Scientist: What catches my eye on this target, a PFL domain-containing protein from Streptomyces, is an aspartate directly after a proline in a helix: an acid beside a greasy neighbour. The binder is a nanobody. Here are both chains, numbered sequentially as shown rather than by an antibody scheme.

Target: MNSRAAEGIPVDVETMRRTIDRALVLRSKPLVRTELEELEGLLRGHIEVILPDAVQRTERLWRGSREWYLDRSTLGTVANNVRLGLGDEPMGNYVHVTRLARDCGWLLSRHAERASS
Starting binder: EVQLVESGGGLVQAGGSLRLSCAASGSTSSIIYRRWYRQAPGKQRELVASIGYSGITNYVDSVKGRFTISRDNAENTLYLQMNSLKPEDTAVYYCWDLSYSGGFKSYWGQGTQVTVSS

Folding the sequences together gives this model.
């Protein structure tokens, strides 16, 4: 498990992993709004730590490559999702929080790959 | 298009304080992330502090507890309050904005010099 960035704001991978795991088990639990609010806030914070760096690293890829297009497309989706909030519907809120968790997981996986290369 | 202008730098004694400002103008509604960077002579530019779309702040370890990033969205202005300054904080400080509207664009200010004397 990769646990730190080479420079800049430290990425606390273990804490972010715990938040992701909490969100991913929500489907096996009753949906509680206060927990959804907490997880949404934590996941947004985690994404906001990683996303700007991920965008900057993608600019170093060969422009027009398959990896460049895919990463920029995914990062755009992450940016759109992180700007959304909770609504009135519990299932919609569950879907939103779960999506943020998967986005954060993807960002962490890309962060680990680039840090080790 | 976004233009960024930093101000508030200067010469200060160790232990002193400075407040940097970064005024944003232009198409500012698309700004989603804002950061302060710094570059000391002979070193690479390094991140100092970040404020996200939701207002969540993050800091590098060397400035935690001493520096505070904040913003005024009505004035499109980013701030860095720097307390307990050390000679090691001497650098040109840059603000950086990331915009997203169908695509990402980043913008840099020209920088403002901070010099901390011992």
């Amino acid at each position: 498990m990769n646990s730190r960035a080479a420079e800049g704001i430290p990425v606390d991978v273990e804490t972010m992993r715990r938040t992701i795991d909490r969100a991913l088990v929500l489907r096996s639990k009753p949906l509680v709004r206060t927990e959804l609010e907490e997880l949404e806030g934590l996941l947004r914070g985690h994404i906001e730590v990683i996303l700007p760096d991920a965008v900057q690293r993608t600019e170093r890829l060969w422009r027009g490559s398959r990896e460049w297009y895919l990463d920029r497309s995914t990062l755009g989706t992450v940016a759109n999702n992180v700007r959304l909030g909770l609504g009135d519907e519990p299932m919609g809120n569950y879907v939103h929080v779960t999506r943020l968790a998967r986005d954060c997981g993807w960002l962490l996986s890309r962060h680990a790959e680039r840090a080790s290369s | 298009e976004v233009q960024l202008v930093e101000s508030g730098g200067g010469l200060v004694q160790a232990g002193g304080s400075l407040r940097l400002s970064c005024a944003a103008s232009g198409s500012t509604s698309s700004i989603i992330y804002r950061r302060w960077y710094r570059q000391a002579p002979g070193k690479q530019r390094e991140l100092v502090a970040s404020i996200g779309y939701s207002g969540i702040t993050n800091y590098v370890d060397s400035v935690k507890g001493r520096f505070t990033i904040s913003r005024d969205n009505a004035e499109n202005t980013l701030y860095l309050q720097m307390n307990s300054l050390k000679p090691e904080d001497t650098a040109v400080y840059y603000c950086w904005d990331l915009s997203y509207s169908g695509g990402f664009k980043s913008y840099w200010g020209q920088g403002t010099q901070v010099t901390v004397s011992s």

Colleague: That aspartate is the target's Asp53, and the binder's Arg35 forms a salt bridge with it while resting on the target's Pro52. Nearby, the binder's Phe104 sits among the target's Val55, Leu75, Gly76 and Ala79. Structures and verdicts alike are computed, not measured: a calculation judges whether each substitution strengthens, weakens or preserves binding.

Scientist: The starting design is the first reference, then. Binder Ser54 touches the target's Arg44 and hydrogen-bonds to its Glu48 through both backbone and side chain; binder Tyr100 covers the target's Gly76 and Ala79. Would Ser54Asn/Tyr100Leu be a step backward?

Colleague: No, the prediction is more like standing still, so the reference stays. Asn54 only skims the target's Arg44, and Leu100 moves onto its Arg83. New backbone hydrogen bonds from the binder's Phe104 and Ser106 to the target's Arg72 and Glu59 may offset the losses.

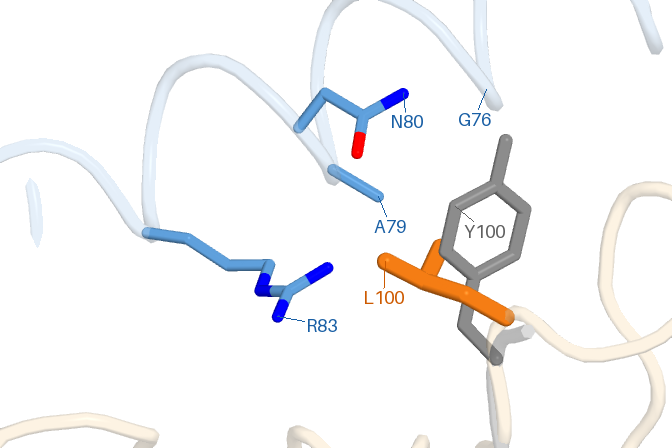
Tyr100Leu, with the old side chain gray, the new one orange and the target's Gly76, Ala79, Asn80 and Arg83 blue. The close-ups each come from a single predicted structure, whose polar contacts are dashed; the description keeps to bonds found in a majority of the models.

Scientist: Next is Ile32Glu/Phe104Gln. Binder Ile32 lies against the target's Arg83, and Phe104 fills the greasy patch you described. Tell me if this compromises binding.

Colleague: Yes, badly, by prediction, and the reference is kept. No trustworthy placement emerges, so there are no new contacts to read. Polar Gln104 is probably a poor match for a greasy patch, though Glu32 could share the blame.

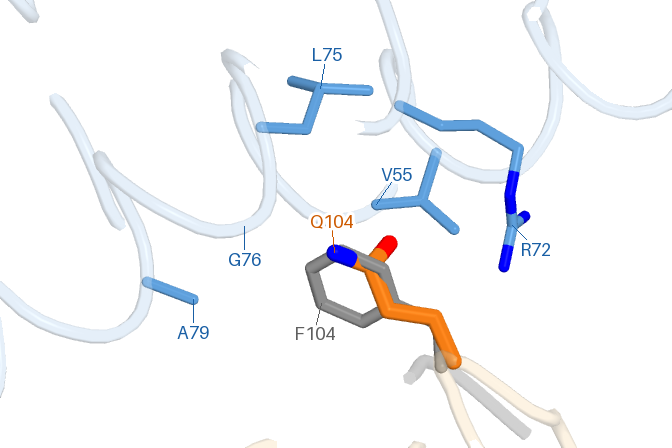
Phe104Gln laid onto the earlier pose, near the target's Val55, Arg72, Leu75, Gly76 and Ala79.

Scientist: Take Tyr53Arg/Asn58Met/Phe104Lys. Binder Tyr53 rests on the target's Arg83, Asn58 on its Ile9, and Phe104 is as before. Would this candidate bind any differently from the reference?

Colleague: Yes, far more weakly, according to the model; the reference holds. Again the interface can't be placed reliably. A charged Lys104 likely suits that greasy patch poorly, but three substitutions arrive together.

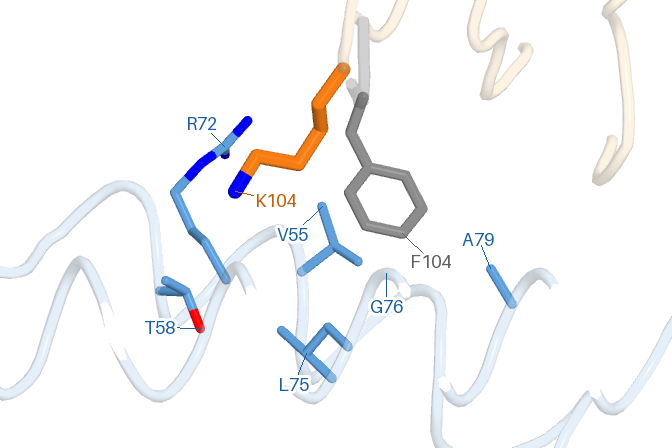
Phe104Lys laid onto the earlier pose, near the target's Val55, Thr58, Arg72, Leu75, Gly76 and Ala79.

Scientist: Is the Gly52Tyr/Tyr59Leu/Tyr100His variant predicted to be the better binder? Binder Gly52 and Tyr59 only graze the target's Glu48 and Ile9, while Tyr100 covers its Gly76 and Ala79.

Colleague: No, it is predicted far worse, and the reference remains. The modelled pose is too uncertain to assign contacts. Tyr52 is much larger than glycine and may crowd the interface, but nothing here separates the three.

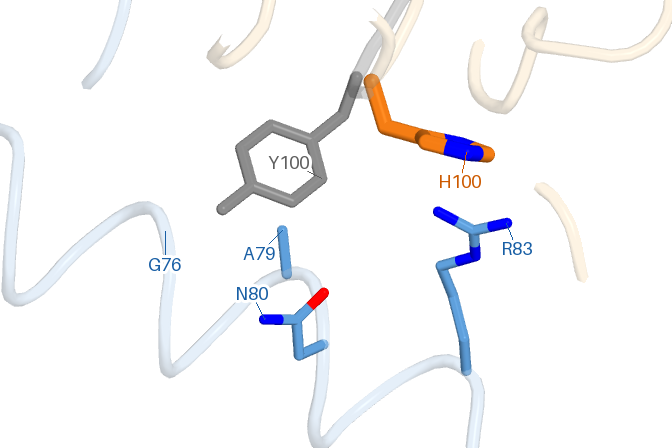
Tyr100His laid onto the earlier pose, near the target's Gly76, Ala79, Asn80 and Arg83.

Scientist: Gly52Arg/Tyr53Leu changes the glycine that grazes the target's Glu48 and the tyrosine on its Arg83. Is it worth pursuing for binding?

Colleague: No, the prediction is much worse binding, so the reference is unchanged. An arginine near the target's Glu48 sounds favourable on charge, yet no dependable pose forms. The contacts don't explain why.

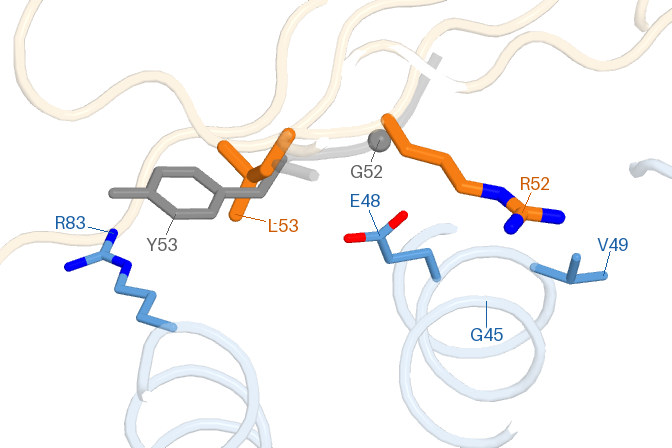
Gly52Arg and Tyr53Leu, near the target's Gly45, Glu48, Val49 and Arg83.

Scientist: Would Tyr59Phe/Leu98Pro/Phe104Tyr be a step backward? Binder Tyr59 brushes the target's Ile9, Leu98 touches its Val55, and Phe104 occupies the greasy patch.

Colleague: Yes, predicted binding worsens sharply, and the reference stands. With no reliable pose, the cause is open. Proline is rigid, so Pro98 may disturb its loop; Tyr104 also brings a polar group to the patch.

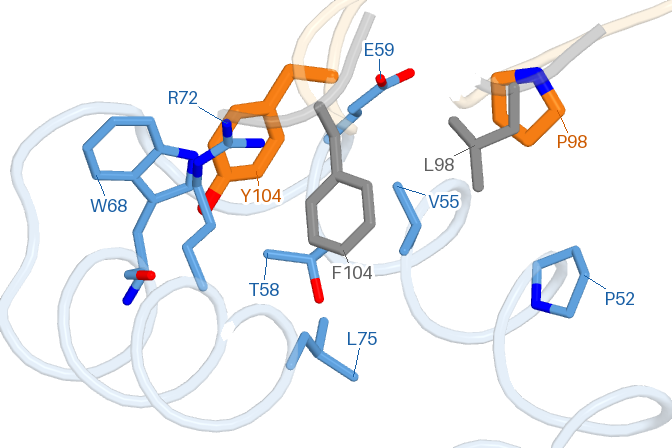
Leu98Pro and Phe104Tyr laid onto the earlier pose, near the target's Pro52, Val55, Thr58, Glu59, Trp68, Arg72 and Leu75.

Scientist: Back to the glycine grazing the target's Glu48 and the tyrosine on its Arg83, now as Gly52Asn/Tyr53Gln. Tell me if that compromises binding.

Colleague: No, binding is predicted to be intact, neither better nor worse, so the reference stays. Asn52 packs against the target's Glu48 and hydrogen-bonds to it, which may balance Gln53's looser hold on Arg83. Binder Ser54 also leaves the target's Arg44, while Phe104's backbone gains a hydrogen bond to its Arg72.

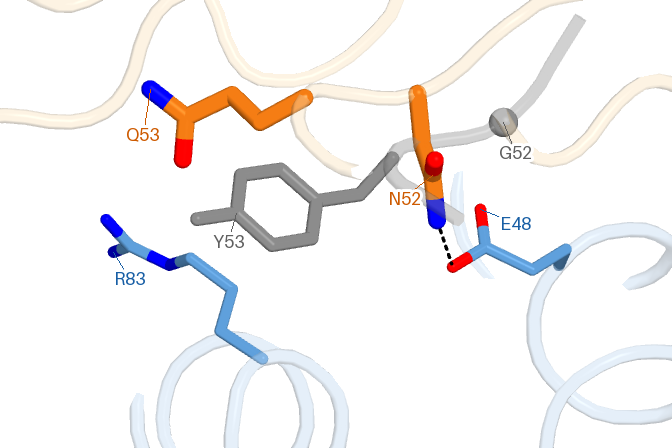
Gly52Asn and Tyr53Gln, near the target's Glu48 and Arg83.

Scientist: Ser29Asp/Ser30Gly alters two binder residues with no steady contact to the target. Would it leave the binder binding any differently?

Colleague: Yes, more strongly, by prediction, and this candidate becomes the reference. Asp29 still touches nothing and Gly30 merely nears the target's Arg83. Binder Phe104 gains packing and a backbone hydrogen bond at the target's Arg72. Those contacts don't show how the substitutions cause the gain.

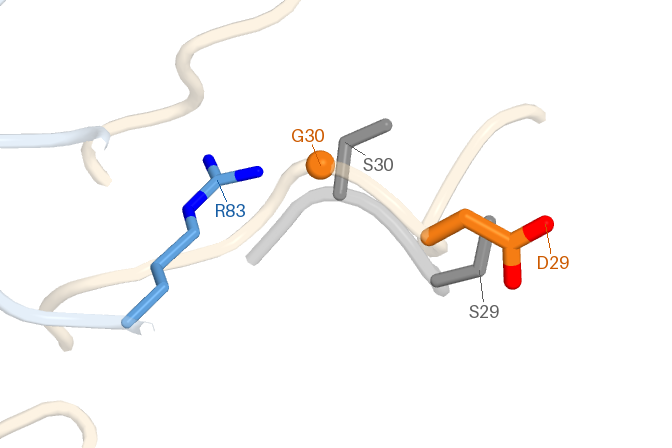
Ser29Asp and Ser30Gly, near the target's Arg83.

Scientist: On that new reference, consider Arg35Tyr/Trp96Val/Phe104Leu. Binder Arg35 pairs with the target's Asp53 and touches Pro52, Trp96 covers Pro52 and Gln56, and Phe104 now reaches Arg72 as well as its greasy patch. Is this the better binder?

Colleague: No, it is predicted far worse; the reference is retained. No confident arrangement survives. Val96 and Leu104 are smaller than the aromatics they replace and may leave the surface less well covered, but the blame can't be divided.

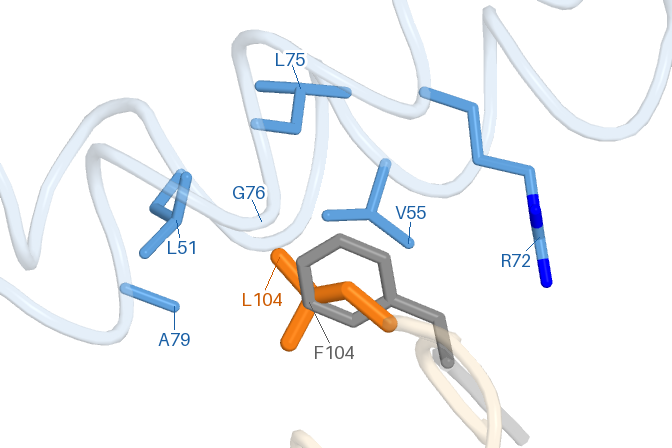
Phe104Leu, near the target's Leu51, Val55, Arg72, Leu75, Gly76 and Ala79.

Scientist: Tyr33Ala/Tyr53Ser/Asn58Ala trims three side chains. Binder Tyr33 touches the target's Glu48, Leu51 and Pro52; Tyr53 sits on Arg83 and its backbone hydrogen-bonds to Glu48; Asn58 rests on Ile9. Is it worth pursuing?

Colleague: Yes, it is predicted to bind far better and becomes the reference. Ala33 just brushes the target's Pro52, Ser53's side chain hydrogen-bonds to Glu48, and Ala58 stays on Ile9. Binder Ser50, Ile56 and Leu98 gain contact with the target's Ile9, Gly45 and Pro52, although Phe104 loses its hydrogen bond to Arg72. Perhaps the smaller side chains allow a closer fit; which one matters most is unknown.

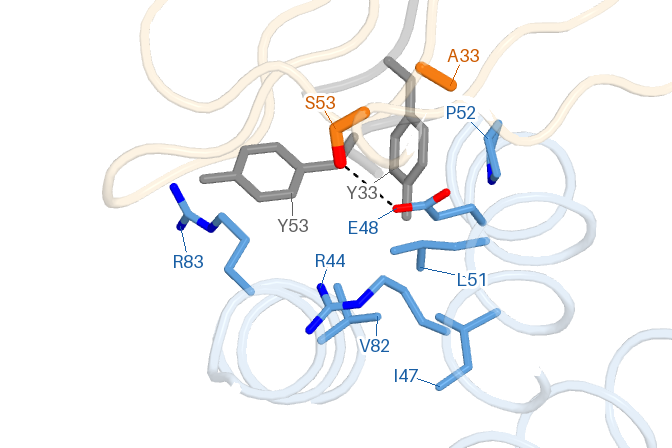
Tyr33Ala and Tyr53Ser, near the target's Arg44, Ile47, Glu48, Leu51, Pro52, Val82 and Arg83.

Scientist: Would Ser53Arg/Trp96His be a step backward from there? Binder Ser53 hydrogen-bonds to the target's Glu48, and Trp96 covers its Pro52 and Gln56.

Colleague: No, the predicted result is level, so the reference stays. Arg53 holds the target's Glu48 through its backbone, which may make up for its positive charge lying near the target's Arg83. His96 only grazes Gln56.

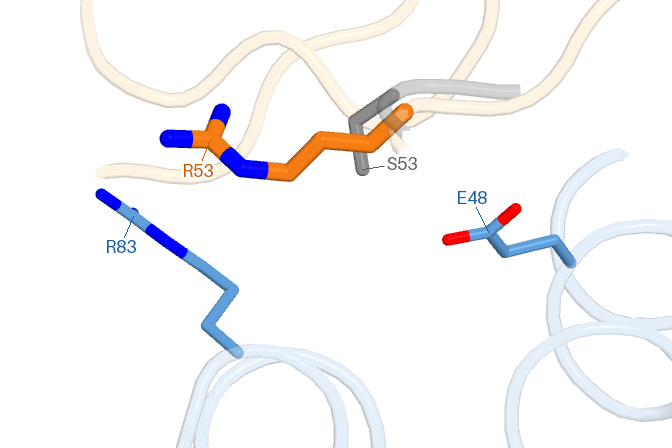
Ser53Arg, near the target's Glu48 and Arg83.

Scientist: Ser53Glu/Ser106Ala changes that same serine, plus a binder residue with no steady contact. Tell me if it compromises binding.

Colleague: No, binding is predicted to hold steady, and the reference is unchanged. Glu53 puts an acid near the target's acidic Glu48, but its backbone hydrogen-bonds there, which may compensate. Ala106 still touches nothing.

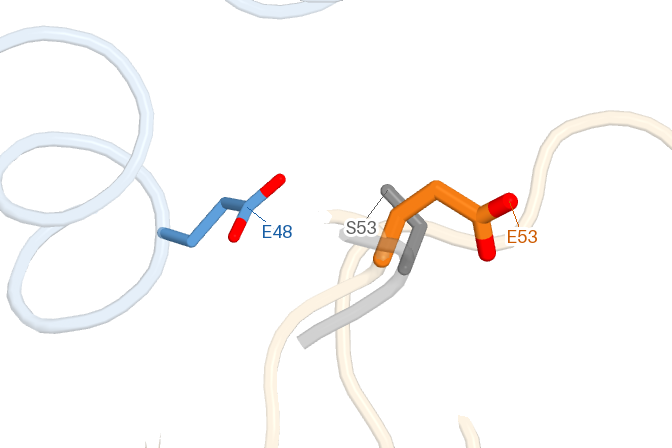
Ser53Glu, near the target's Glu48.

Scientist: In the reference, binder Ile32 now packs against the target's Leu51, and Gly103 makes no steady contact. Would Ile32Val/Gly103Ser bind any differently?

Colleague: Essentially no differently, the model says; the reference remains. Val32 keeps the contact with the target's Leu51, plausibly because it is also greasy and only slightly smaller. Ser103 stays out of contact.

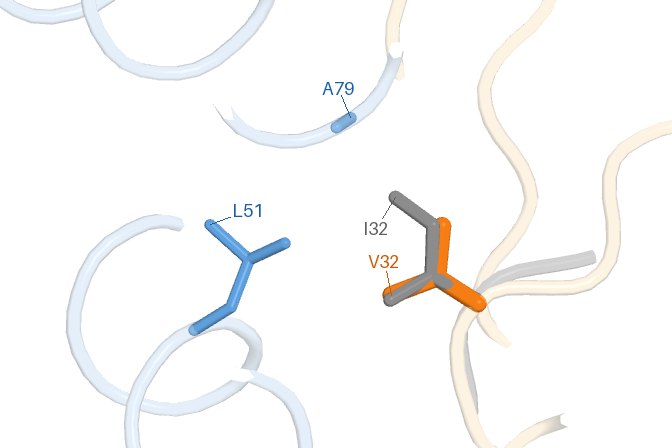
Ile32Val, near the target's Leu51 and Ala79.

Scientist: Is Ile32Tyr/Arg35Tyr/Tyr100Gln predicted to be better? Besides Ile32 on the target's Leu51, it replaces Arg35, which pairs with Asp53, touches Pro52 and hydrogen-bonds to Val49's backbone. It also replaces Tyr100, which covers Gly76, Ala79 and Asn80 and hydrogen-bonds to Arg83 through its own backbone.

Colleague: No, predicted far worse, so the reference stays. The whole pose shifts. Tyr32 moves to the target's Glu48, Tyr35 touches Pro52 and hydrogen-bonds to Glu48's backbone, and Gln100 lies on Arg83. The shift also brings binder Glu46 near the target's Glu7, where like charges probably repel.

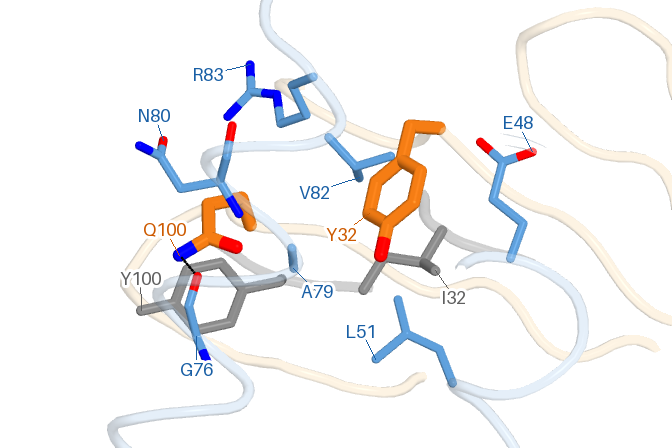
Ile32Tyr and Tyr100Gln, near the target's Glu48, Leu51, Gly76, Ala79, Asn80, Val82 and Arg83.

Scientist: Arg35Met/Ser53His removes the charge facing the target's Asp53 and the serine bonded to its Glu48. Worth pursuing?

Colleague: Not for binding; it is predicted unchanged, and the reference stands. Met35 loses the salt bridge and the hydrogen bond to Val49 but still packs on the target's Pro52, a greasy contact that may be enough. His53's backbone hydrogen-bonds to Glu48.

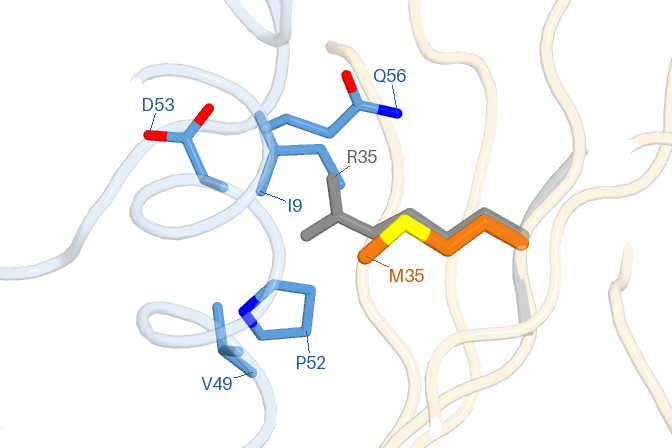
Arg35Met, near the target's Ile9, Val49, Pro52, Asp53 and Gln56.

Scientist: Would Gly52Asn/Tyr59Ser be a step backward? Binder Gly52 grazes the target's Glu48, and Tyr59 grazes Ile9 and Pro10.

Colleague: Yes, predicted binding worsens, though not drastically, so the reference is kept. Asn52 again hydrogen-bonds to the target's Glu48, but Ser59 no longer reaches Pro10 and binder Ile56 loses Gly45. The smaller Ser59 may simply offer less contact.

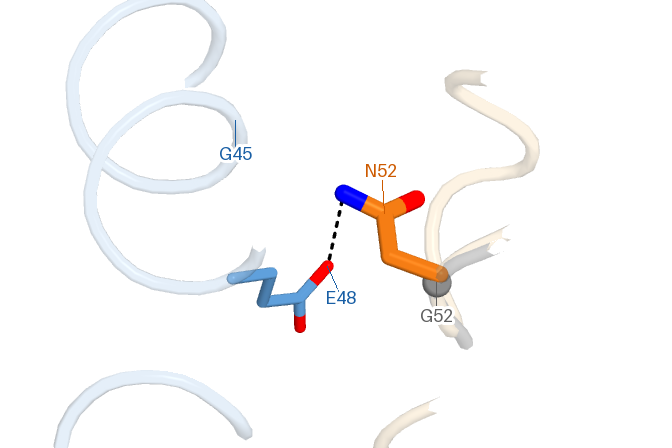
Gly52Asn, near the target's Gly45 and Glu48.

Scientist: Arg35Glu/Ser50Leu reverses the charge opposite the target's Asp53 and enlarges the serine on its Ile9. Tell me if that compromises binding.

Colleague: Yes, severely, by prediction; the reference holds. No reliable pose forms. Glu35 would face the target's Asp53 acid to acid, a likely repulsion that neutral Met35 avoids. Leu50 may contribute too.

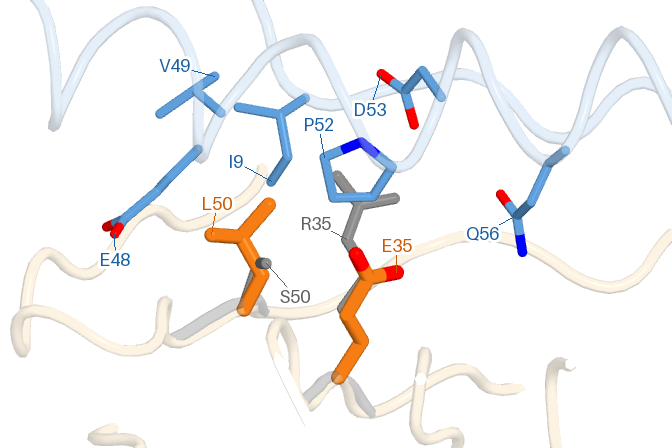
Arg35Glu and Ser50Leu laid onto the earlier pose, near the target's Ile9, Glu48, Val49, Pro52, Asp53 and Gln56.

Scientist: Arg34Met/Ile56Ser pairs a binder residue that has no steady contact with one packed on the target's Gly45. Would it change binding?

Colleague: Yes, it is predicted to bind more strongly and becomes the reference. Ser56 stays on the target's Gly45, Met34 touches nothing, and binder Ile32 gains contact with Glu48. Meanwhile, binder Leu47 loses Gly8 and Ser50 loses Ile9, so the contacts don't account for the gain.

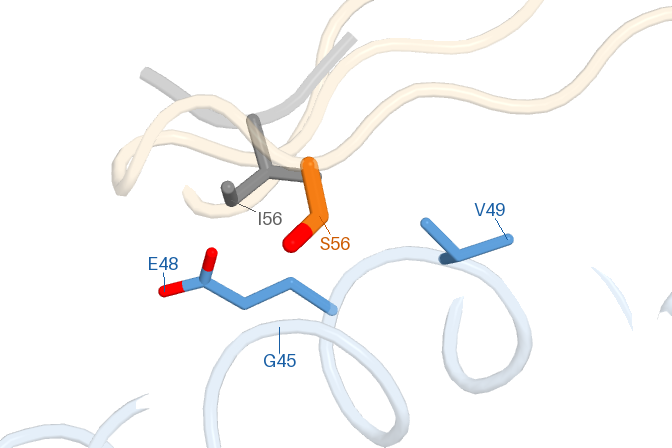
Ile56Ser, near the target's Gly45, Glu48 and Val49.

Scientist: Which design finishes as the overall best?

Colleague: This last one, predicted to be far better than the start. It carries Ser29Asp/Ser30Gly, Tyr33Ala/Tyr53Ser/Asn58Ala and Arg34Met/Ile56Ser.

Final binder: EVQLVESGGGLVQAGGSLRLSCAASGSTDGIIAMRWYRQAPGKQRELVASIGSSGSTAYVDSVKGRFTISRDNAENTLYLQMNSLKPEDTAVYYCWDLSYSGGFKSYWGQGTQVTVSS

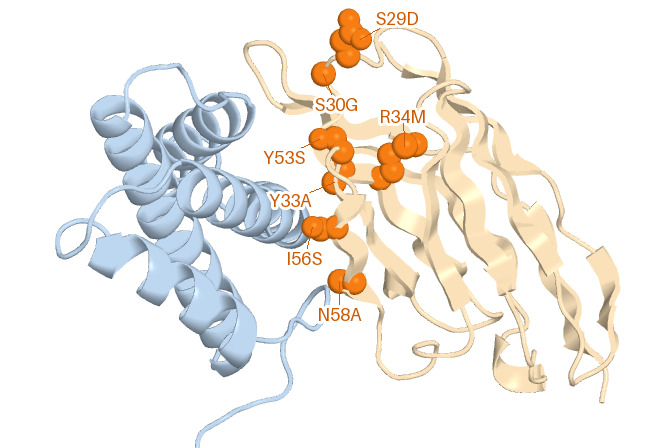
The whole final complex, target pale blue and binder pale orange, with side chains that differ from the start as orange spheres.

Scientist: So what does this target want from a binder?

Colleague: The predictions favor a greasy aromatic at binder position 104, against the target's Val55, Leu75, Gly76 and Ala79. Every candidate replacing Phe104, with Gln, Lys, Tyr or Leu, fares far worse, though always alongside other substitutions. Keep Tyr100 over the target's Gly76 and Ala79; Leu is tolerated, while His and Gln appear only in failing groups.

Opposite the target's Asp53 and Pro52, use Arg35 or possibly Met, and avoid an acid. Near the target's Glu48, small Ser53 and Ser54 work well, and position 53 tolerates varied side chains while its backbone holds on. Glycine is the safer choice at 52: Asn gives mixed results, and the groups with Tyr or Arg fail.

Small residues at 33, 56 and 58 belong to the predicted gains, and a modest greasy residue, Ile or Val, suits 32. Leu98 is best kept, since its one replacement, proline, sits in a failing group. Trp96 covers the target's Pro52 and Gln56, but His passes there. Since substitutions came in groups, most of these lessons are leanings, not proofs, and whether any design really binds is unknown.